The target is the serine/threonine-protein kinase RsbW from Actinomycetota.

Target sequence: MTAQPSGADAPTTVSIAAGPLVGPILRRVVGMLAARADLPLDRLDDAVLVADLIAARAPAHVLHGTVDVAFEPGPRTLSLRVGPLRPGGGDALVVDAAVPGVGNVIEQLADELRVAPEGEREFLLVRLEYANAAN

Starting minibinder: SDDDEIEVELIDEETGQKTTIRFPSADEAFLFLYQLGDFRPELLSAEDGVARFRQVIAGHTYSVTLRPR

Predicted complex (target, then binder):
Amino acid sequence: MTAQPSGADAPTTVSIAAGPLVGPILRRVVGMLAARADLPLDRLDDAVLVADLIAARAPAHVLHGTVDVAFEPGPRTLSLRVGPLRPGGGDALVVDAAVPGVGNVIEQLADELRVAPEGEREFLLVRLEYANAAN
Amino acid sequence: SDDDEIEVELIDEETGQKTTIRFPSADEAFLFLYQLGDFRPELLSAEDGVARFRQVIAGHTYSVTLRPR
Repeated sequence: MTAQPSGADAPTTVSIAAGPLVGPILRRVVGMLAARADLPLDRLDDAVLVADLIAARAPAHVLHGTVDVAFEPGPRTLSLRVGPLRPGGGDALVVDAAVPGVGNVIEQLADELRVAPEGEREFLLVRLEYANAAN
Repeated sequence: SDDDEIEVELIDEETGQKTTIRFPSADEAFLFLYQLGDFRPELLSAEDGVARFRQVIAGHTYSVTLRPR
């Protein structure tokens, strides 16, 4: 609970019409923000992979035909709030990212992953941290 | 304000589909725009705090507007 937001009275947000731009835009924004949060190269690659998975899966679960994401970069962290999604859409999005024999890629890469209900909507929350400083 | 939030709006010139991105600063919005497409964006106008560009992404042409919010 001890969050320290960095420079974020106005978070970066995207609202992308479901279609060919979801992947390119989400990948680019996530890469920019992960780099500005000082994530190391392997976590930056992880963040981009998470963005790709969200871009591929989120369109099927969004409430209104746009993929909406709010970002909060921090010192050495990046958080994403994906939605609004249809009821059950957060769990479904995560399940869609599962790879047989490998497991759930978003769960493996994210330091926090949860579905947050908000009234009759829900949101998927993803956080990436500087997780490999020991190496 | 000290850093006006900047909205970037892309409109696909063929379909009319709209995408918006809101950045907390102009620096982030311009960095995004210059990294997004295959080519540097073409500045079309800049007046009254609103900048307009043309951008090509994966063979599709977009009208791009940056404005304070």

Every structure here is a model, and every effect on binding is predicted from those models rather than measured.

The variant E28R changes binder Glu28, which lies in the first helix, rests against target Arg36 and forms a salt bridge with it. Does E28R improve complementarity with the target? No, predicted binding worsens relative to the parent, the best design so far, which here is the starting sequence. The model cannot place this variant reliably. The likely trouble is charge, since arginine replaces an attractive pair with two positive side chains facing each other.

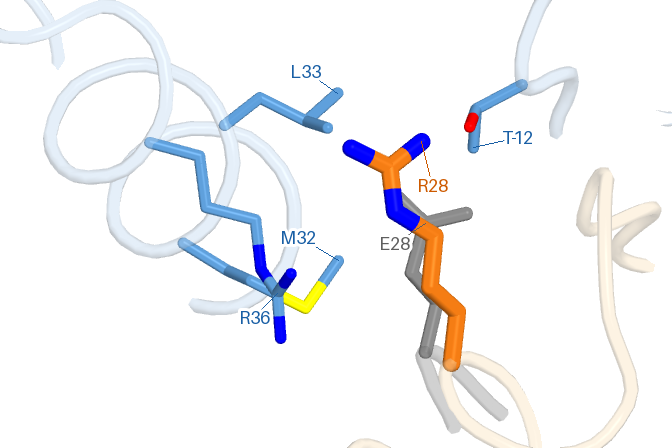
E28R with target Thr12, Met32, Leu33 and Arg36, showing the old side chain in gray, the new one in orange and the target's residues in blue. The close-ups each come from a single predicted structure, whose polar contacts are dashed; a bond that most other predictions lack is treated as absent in the text.

In R22E/I57L, binder Arg22 belongs to the second strand and hydrogen-bonds, backbone to backbone, with target Thr13, while binder Ile57 in the fourth strand touches target Leu21. What's the verdict on this pair? Unfavorable: binding is predicted to weaken. No dependable arrangement of the complex emerges. One swap reverses a charge and the other moves a side-chain branch, and because they come together, neither can be singled out.

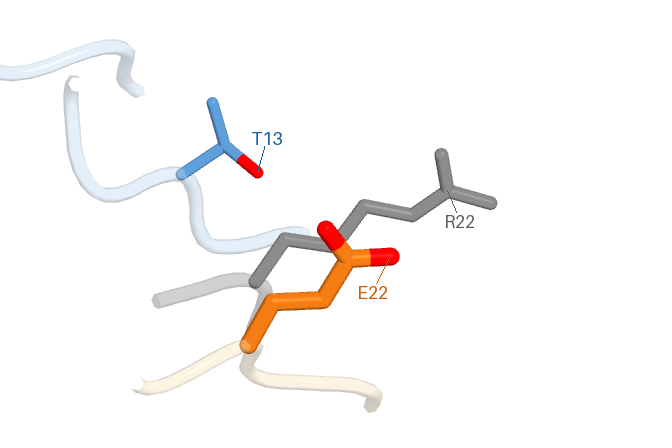
R22E beside target Thr13.

Binder Phe32, in the first helix, lies against target Ile25, Arg28, Val29 and Met32, and binder Tyr62, in the fifth strand, meets target Leu21. True or false: F32R/Y62F makes a weaker binder. True, according to the prediction, and the way this variant docks is uncertain. Putting a charge on a largely hydrophobic patch is a plausible cost, although the loss of the tyrosine hydroxyl could also contribute.

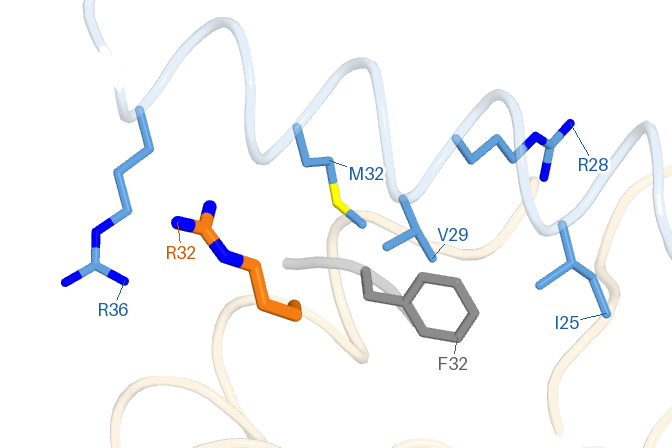
F32R with target Ile25, Arg28, Val29, Met32 and Arg36.

F32H/Y62R alters the same two binder rings, Phe32 on the target's helical patch and Tyr62 on its Leu21. Does it undermine what the parent does well? Yes, and the computed loss is large. Again there is no trustworthy model of the complex. Histidine is smaller and more polar than phenylalanine, and arginine is charged, so both hydrophobic contacts may suffer, in proportions we cannot tell.

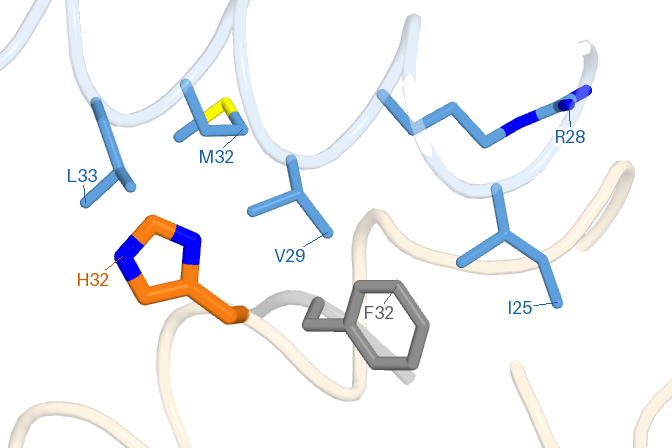
F32H with target Ile25, Arg28, Val29, Met32 and Leu33.

Binder Thr19 sits in the second strand, touching target Ile16 and Ile25. Does T19N give a better fit? Yes, predicted binding improves greatly, and this variant becomes the parent. Asn19 keeps the contact with Ile16, trades Ile25 for Leu21 and makes a hydrogen bond to the backbone of target Ala17. Its amide reaches farther than the threonine hydroxyl, which probably lets it fasten the end of the target's strand. Even among hydrophobic neighbors, a polar group can pay its way if it finds a partner.

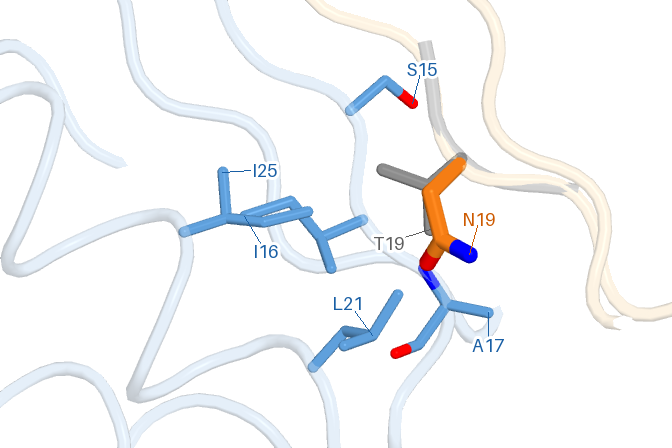
T19N with target Ser15, Ile16, Ala17, Leu21 and Ile25.

R22Y puts an aromatic ring on the binder's second strand, where Arg22 pairs with target Thr13 through the backbone. How does it fare? Indifferently: no real change in binding is predicted, and the parent keeps arginine. Tyr22 makes the same hydrogen bond. Main-chain atoms supply that bond, which would explain why such different side chains can both serve.

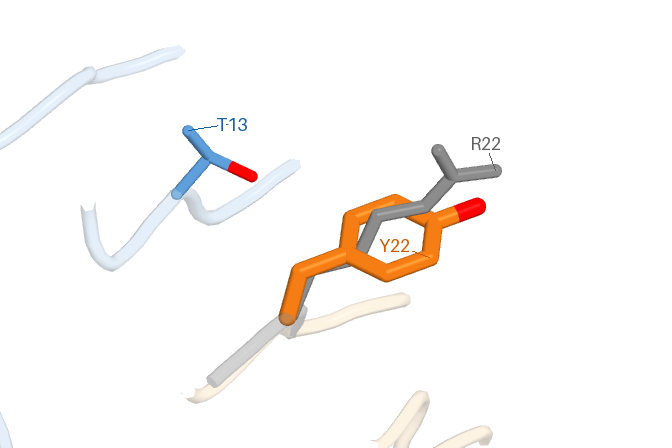
R22Y beside target Thr13.

F32E is a single swap at binder Phe32, the ring that spans target Ile25, Arg28, Val29 and Met32. True or false: it weakens the binder's hold. True, modelled binding falls. Glu32 retains only Met32, and binder Leu31 loses its own contact with that methionine, though binder Leu36 picks up target Arg28. One might expect glutamate to pair with Arg28, but no salt bridge appears. This patch seems to need a broad nonpolar surface, which fits the earlier variants carrying arginine or histidine here.

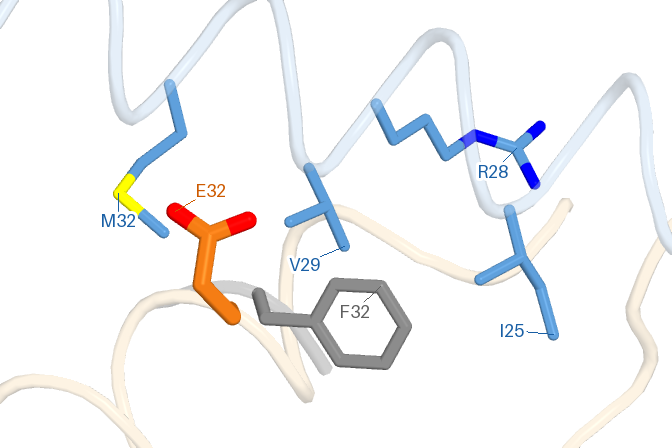
F32E with target Ile25, Arg28, Val29 and Met32.

In this parent, binder Glu5 in the first strand leans on Ala10 in a target loop. Does E5W undercut the parent? No, it keeps pace in the prediction, and it is not carried forward. Trp5 touches the same alanine and gains no other partner, so the much larger side chain apparently has little more to grip.

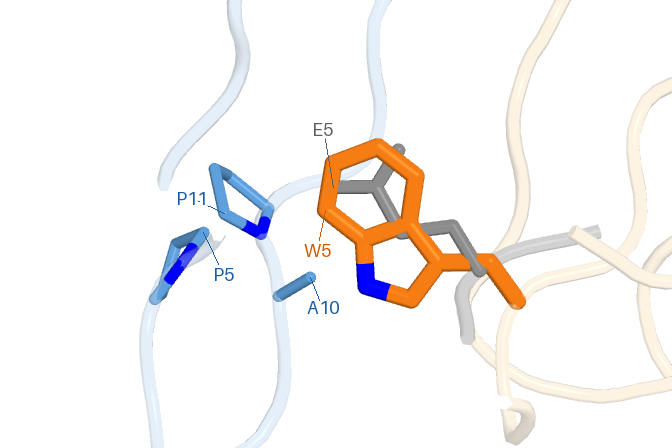
E5W with target Pro5, Ala10 and Pro11.

I57V trims binder Ile57, the fourth-strand residue that contacts target Leu21. Does it make the surfaces more complementary? Yes, binding is predicted to improve, and the new parent carries Val57 along with Asn19. Valine still meets Leu21 and now reaches target Pro24 as well. It keeps isoleucine's branch next to the backbone, which suits a strand, and having one carbon fewer may let the target's helix settle closer. The leucine tried earlier offers neither feature, though it was never tested alone.

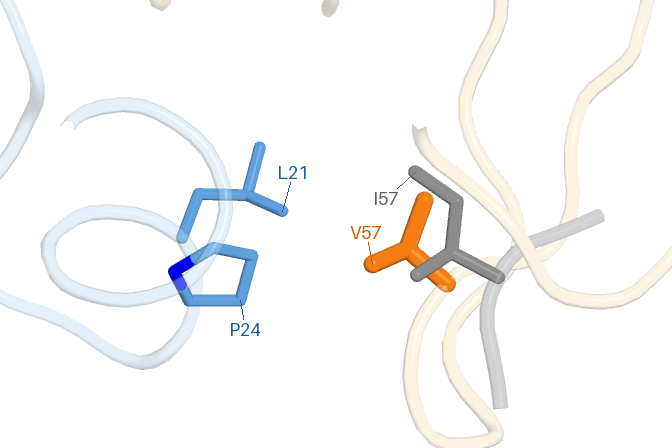
I57V with target Leu21 and Pro24.

Binder Gln35, in the first helix, lies against target Arg28 and hydrogen-bonds to it through its backbone. What's the verdict on Q35G, which removes the side chain entirely? Favorable: stronger binding is expected, and Gly35 joins the parent. Glycine only grazes Arg28, but the backbones of binder Leu31 and Phe32 now both hydrogen-bond to that arginine. Glycine usually costs a helix some stability, yet here it seems to clear room for the arginine to reach the main chain.

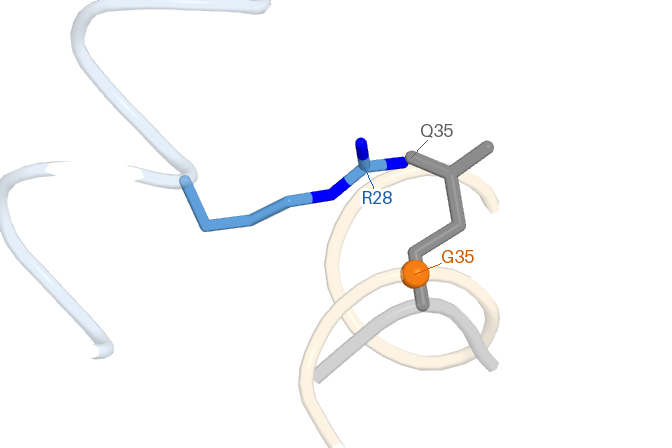
Q35G beside target Arg28.

Binder Ala58 sits in a loop and has no consistent contact with the target. True or false: A58V makes a weaker binder. False; predicted binding barely shifts, and alanine stays. Val58 just brushes target Pro24, presumably burying too little surface to matter.

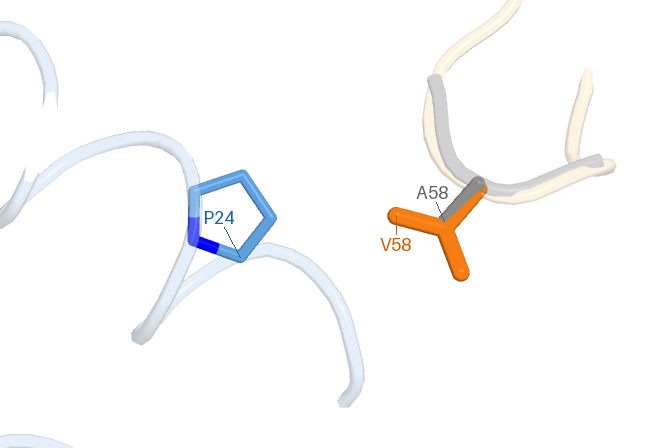
A58V beside target Pro24.

Binder Lys18, in the second strand, makes only glancing contact with target Ala17. Does K18A take away anything the parent relies on? No, the two run level in the model, so the parent is unchanged. Ala18 has the same faint contact, suggesting that the lysine's length and charge contribute little to this interface.

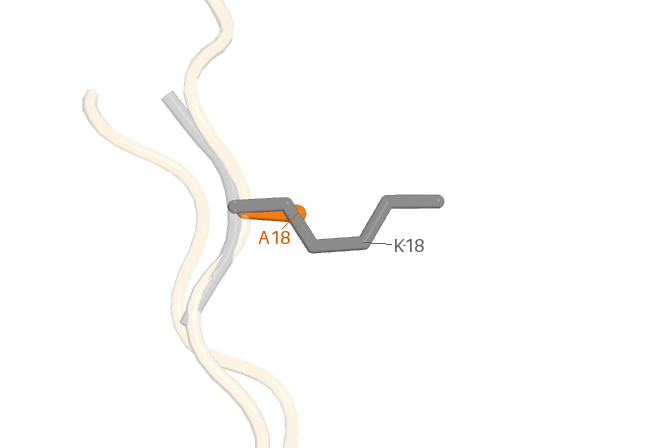
K18A, with no target residue near enough to be drawn.

E5F/I21V changes binder Glu5, which touches target Ala10, and binder Ile21, which sits in the second strand against target Val14 and Ile25. Does the pair improve the match to the target? Yes, computed binding strengthens, and both swaps pass into the parent. Phe5 and Val21 keep their predecessors' partners, while binder Phe23 gains a contact with target Met32. The smaller valine may allow a closer fit, or phenylalanine may suit the loop, although tryptophan there made no difference. Neither swap is tested alone, so the gain belongs to the pair.

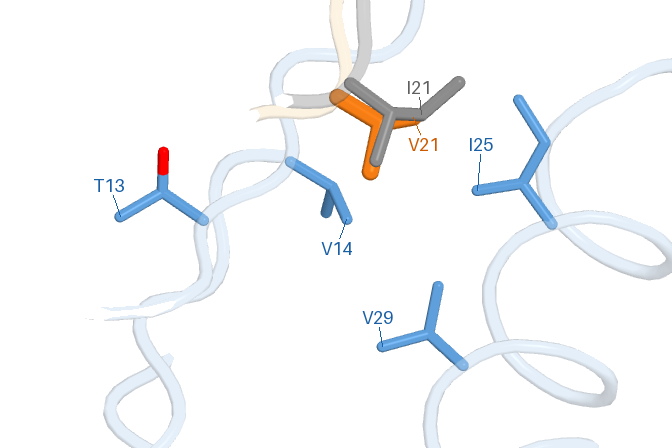
I21V with target Thr13, Val14, Ile25 and Val29.

R22Y/Y62F combines a swap at binder Arg22, backbone partner of target Thr13, with one at binder Tyr62, neighbor of target Leu21. What's the verdict this time? Unfavorable: predicted binding is weaker, and the parent stands. Tyr22 and Phe62 both preserve those contacts, but binder Phe23 loses target Met32. Since R22Y alone was neutral in an earlier parent, suspicion falls on Y62F or on the combination. The contacts reveal no role for the missing hydroxyl.

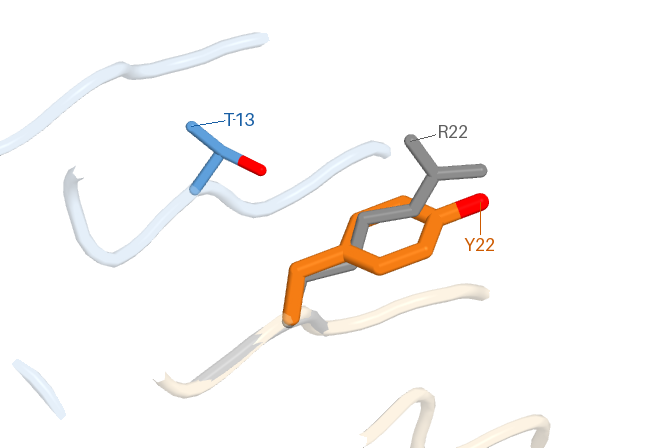
R22Y beside target Thr13, in the variant R22Y/Y62F.

Binder Gln17, in the second strand, rests on target Ala17. True or false: Q17V loosens binding. False; the prediction hardly moves, and glutamine is retained. The shorter valine scarcely reaches Ala17, and elsewhere binder Glu28 no longer nestles against target Arg36. Neither change appears to cost much.

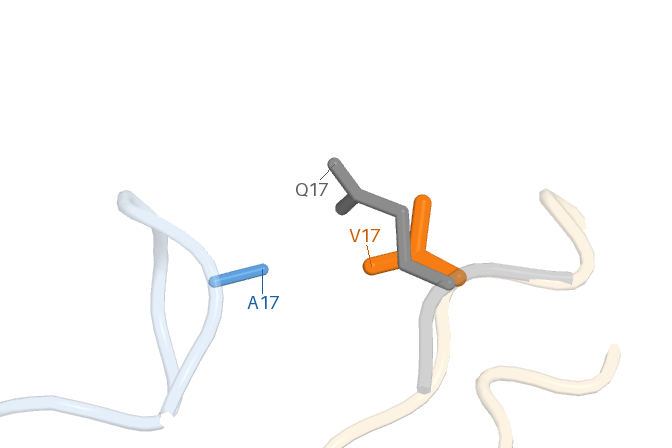
Q17V beside target Ala17.

Binder Phe23, also in the second strand, touches target Thr12 and Met32. Does F23L erode what the parent has gained? No, it is predicted to keep pace, and the parent keeps phenylalanine. Leu23 holds on to Thr12 but loses Met32. That contact therefore looks dispensable, which makes it a doubtful explanation for either the gain with E5F/I21V or the loss with R22Y/Y62F.

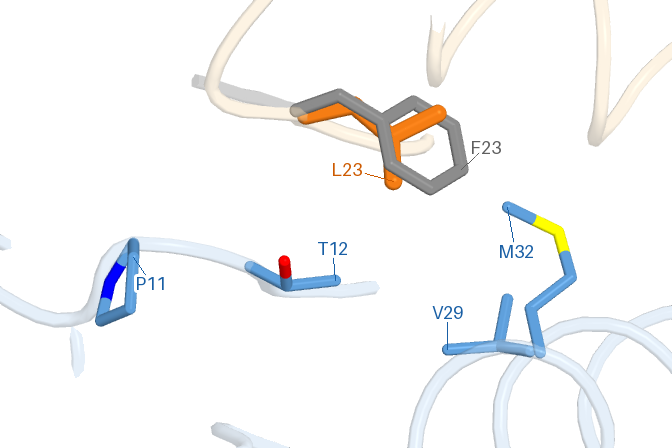
F23L with target Pro11, Thr12, Val29 and Met32.

The best design overall carries E5F/T19N/I21V/Q35G/I57V. It is predicted to bind far better than the starting design, and its interface is modelled with confidence.

Final sequence: SDDDFIEVELIDEETGQKNTVRFPSADEAFLFLYGLGDFRPELLSAEDGVARFRQVVAGHTYSVTLRPR

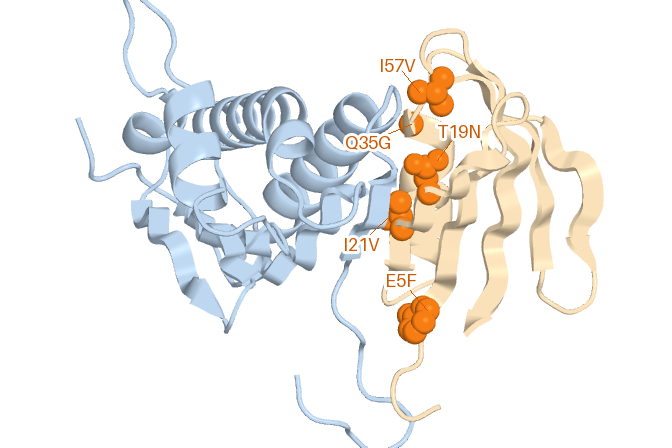
The final complex, with the target in pale blue, the binder in pale orange and the side chains that differ from the start as orange spheres.

So what does this target want from a binder? The predictions favor a strand that pairs with the target's own, with the backbones of binder Thr20 and Arg22 bonded to target Ser15 and Thr13, and an asparagine at binder position 19 reaching the backbone of target Ala17. Against the target's helical face they favor hydrophobic side chains: a broad ring at binder position 32 over target Ile25, Val29 and Met32, and a compact valine at position 57 against target Leu21 and Pro24. Binder Val21 and Phe5 are favored as a pair, and Tyr62 is best kept beside target Leu21, though it was never changed alone.

The target's arginines call for different treatment. Arg36 is best met by an acidic side chain at binder position 28, while Arg28 seems to want access to the binder's backbone, which glycine at position 35 allows. Binder positions 17, 18, 23 and 58 tolerate the swaps tried but gain nothing from them. The predictions argue against a positive charge opposite target Arg36, against charged or polar replacements for binder Phe32, and against expecting much from bulk that finds no new partner.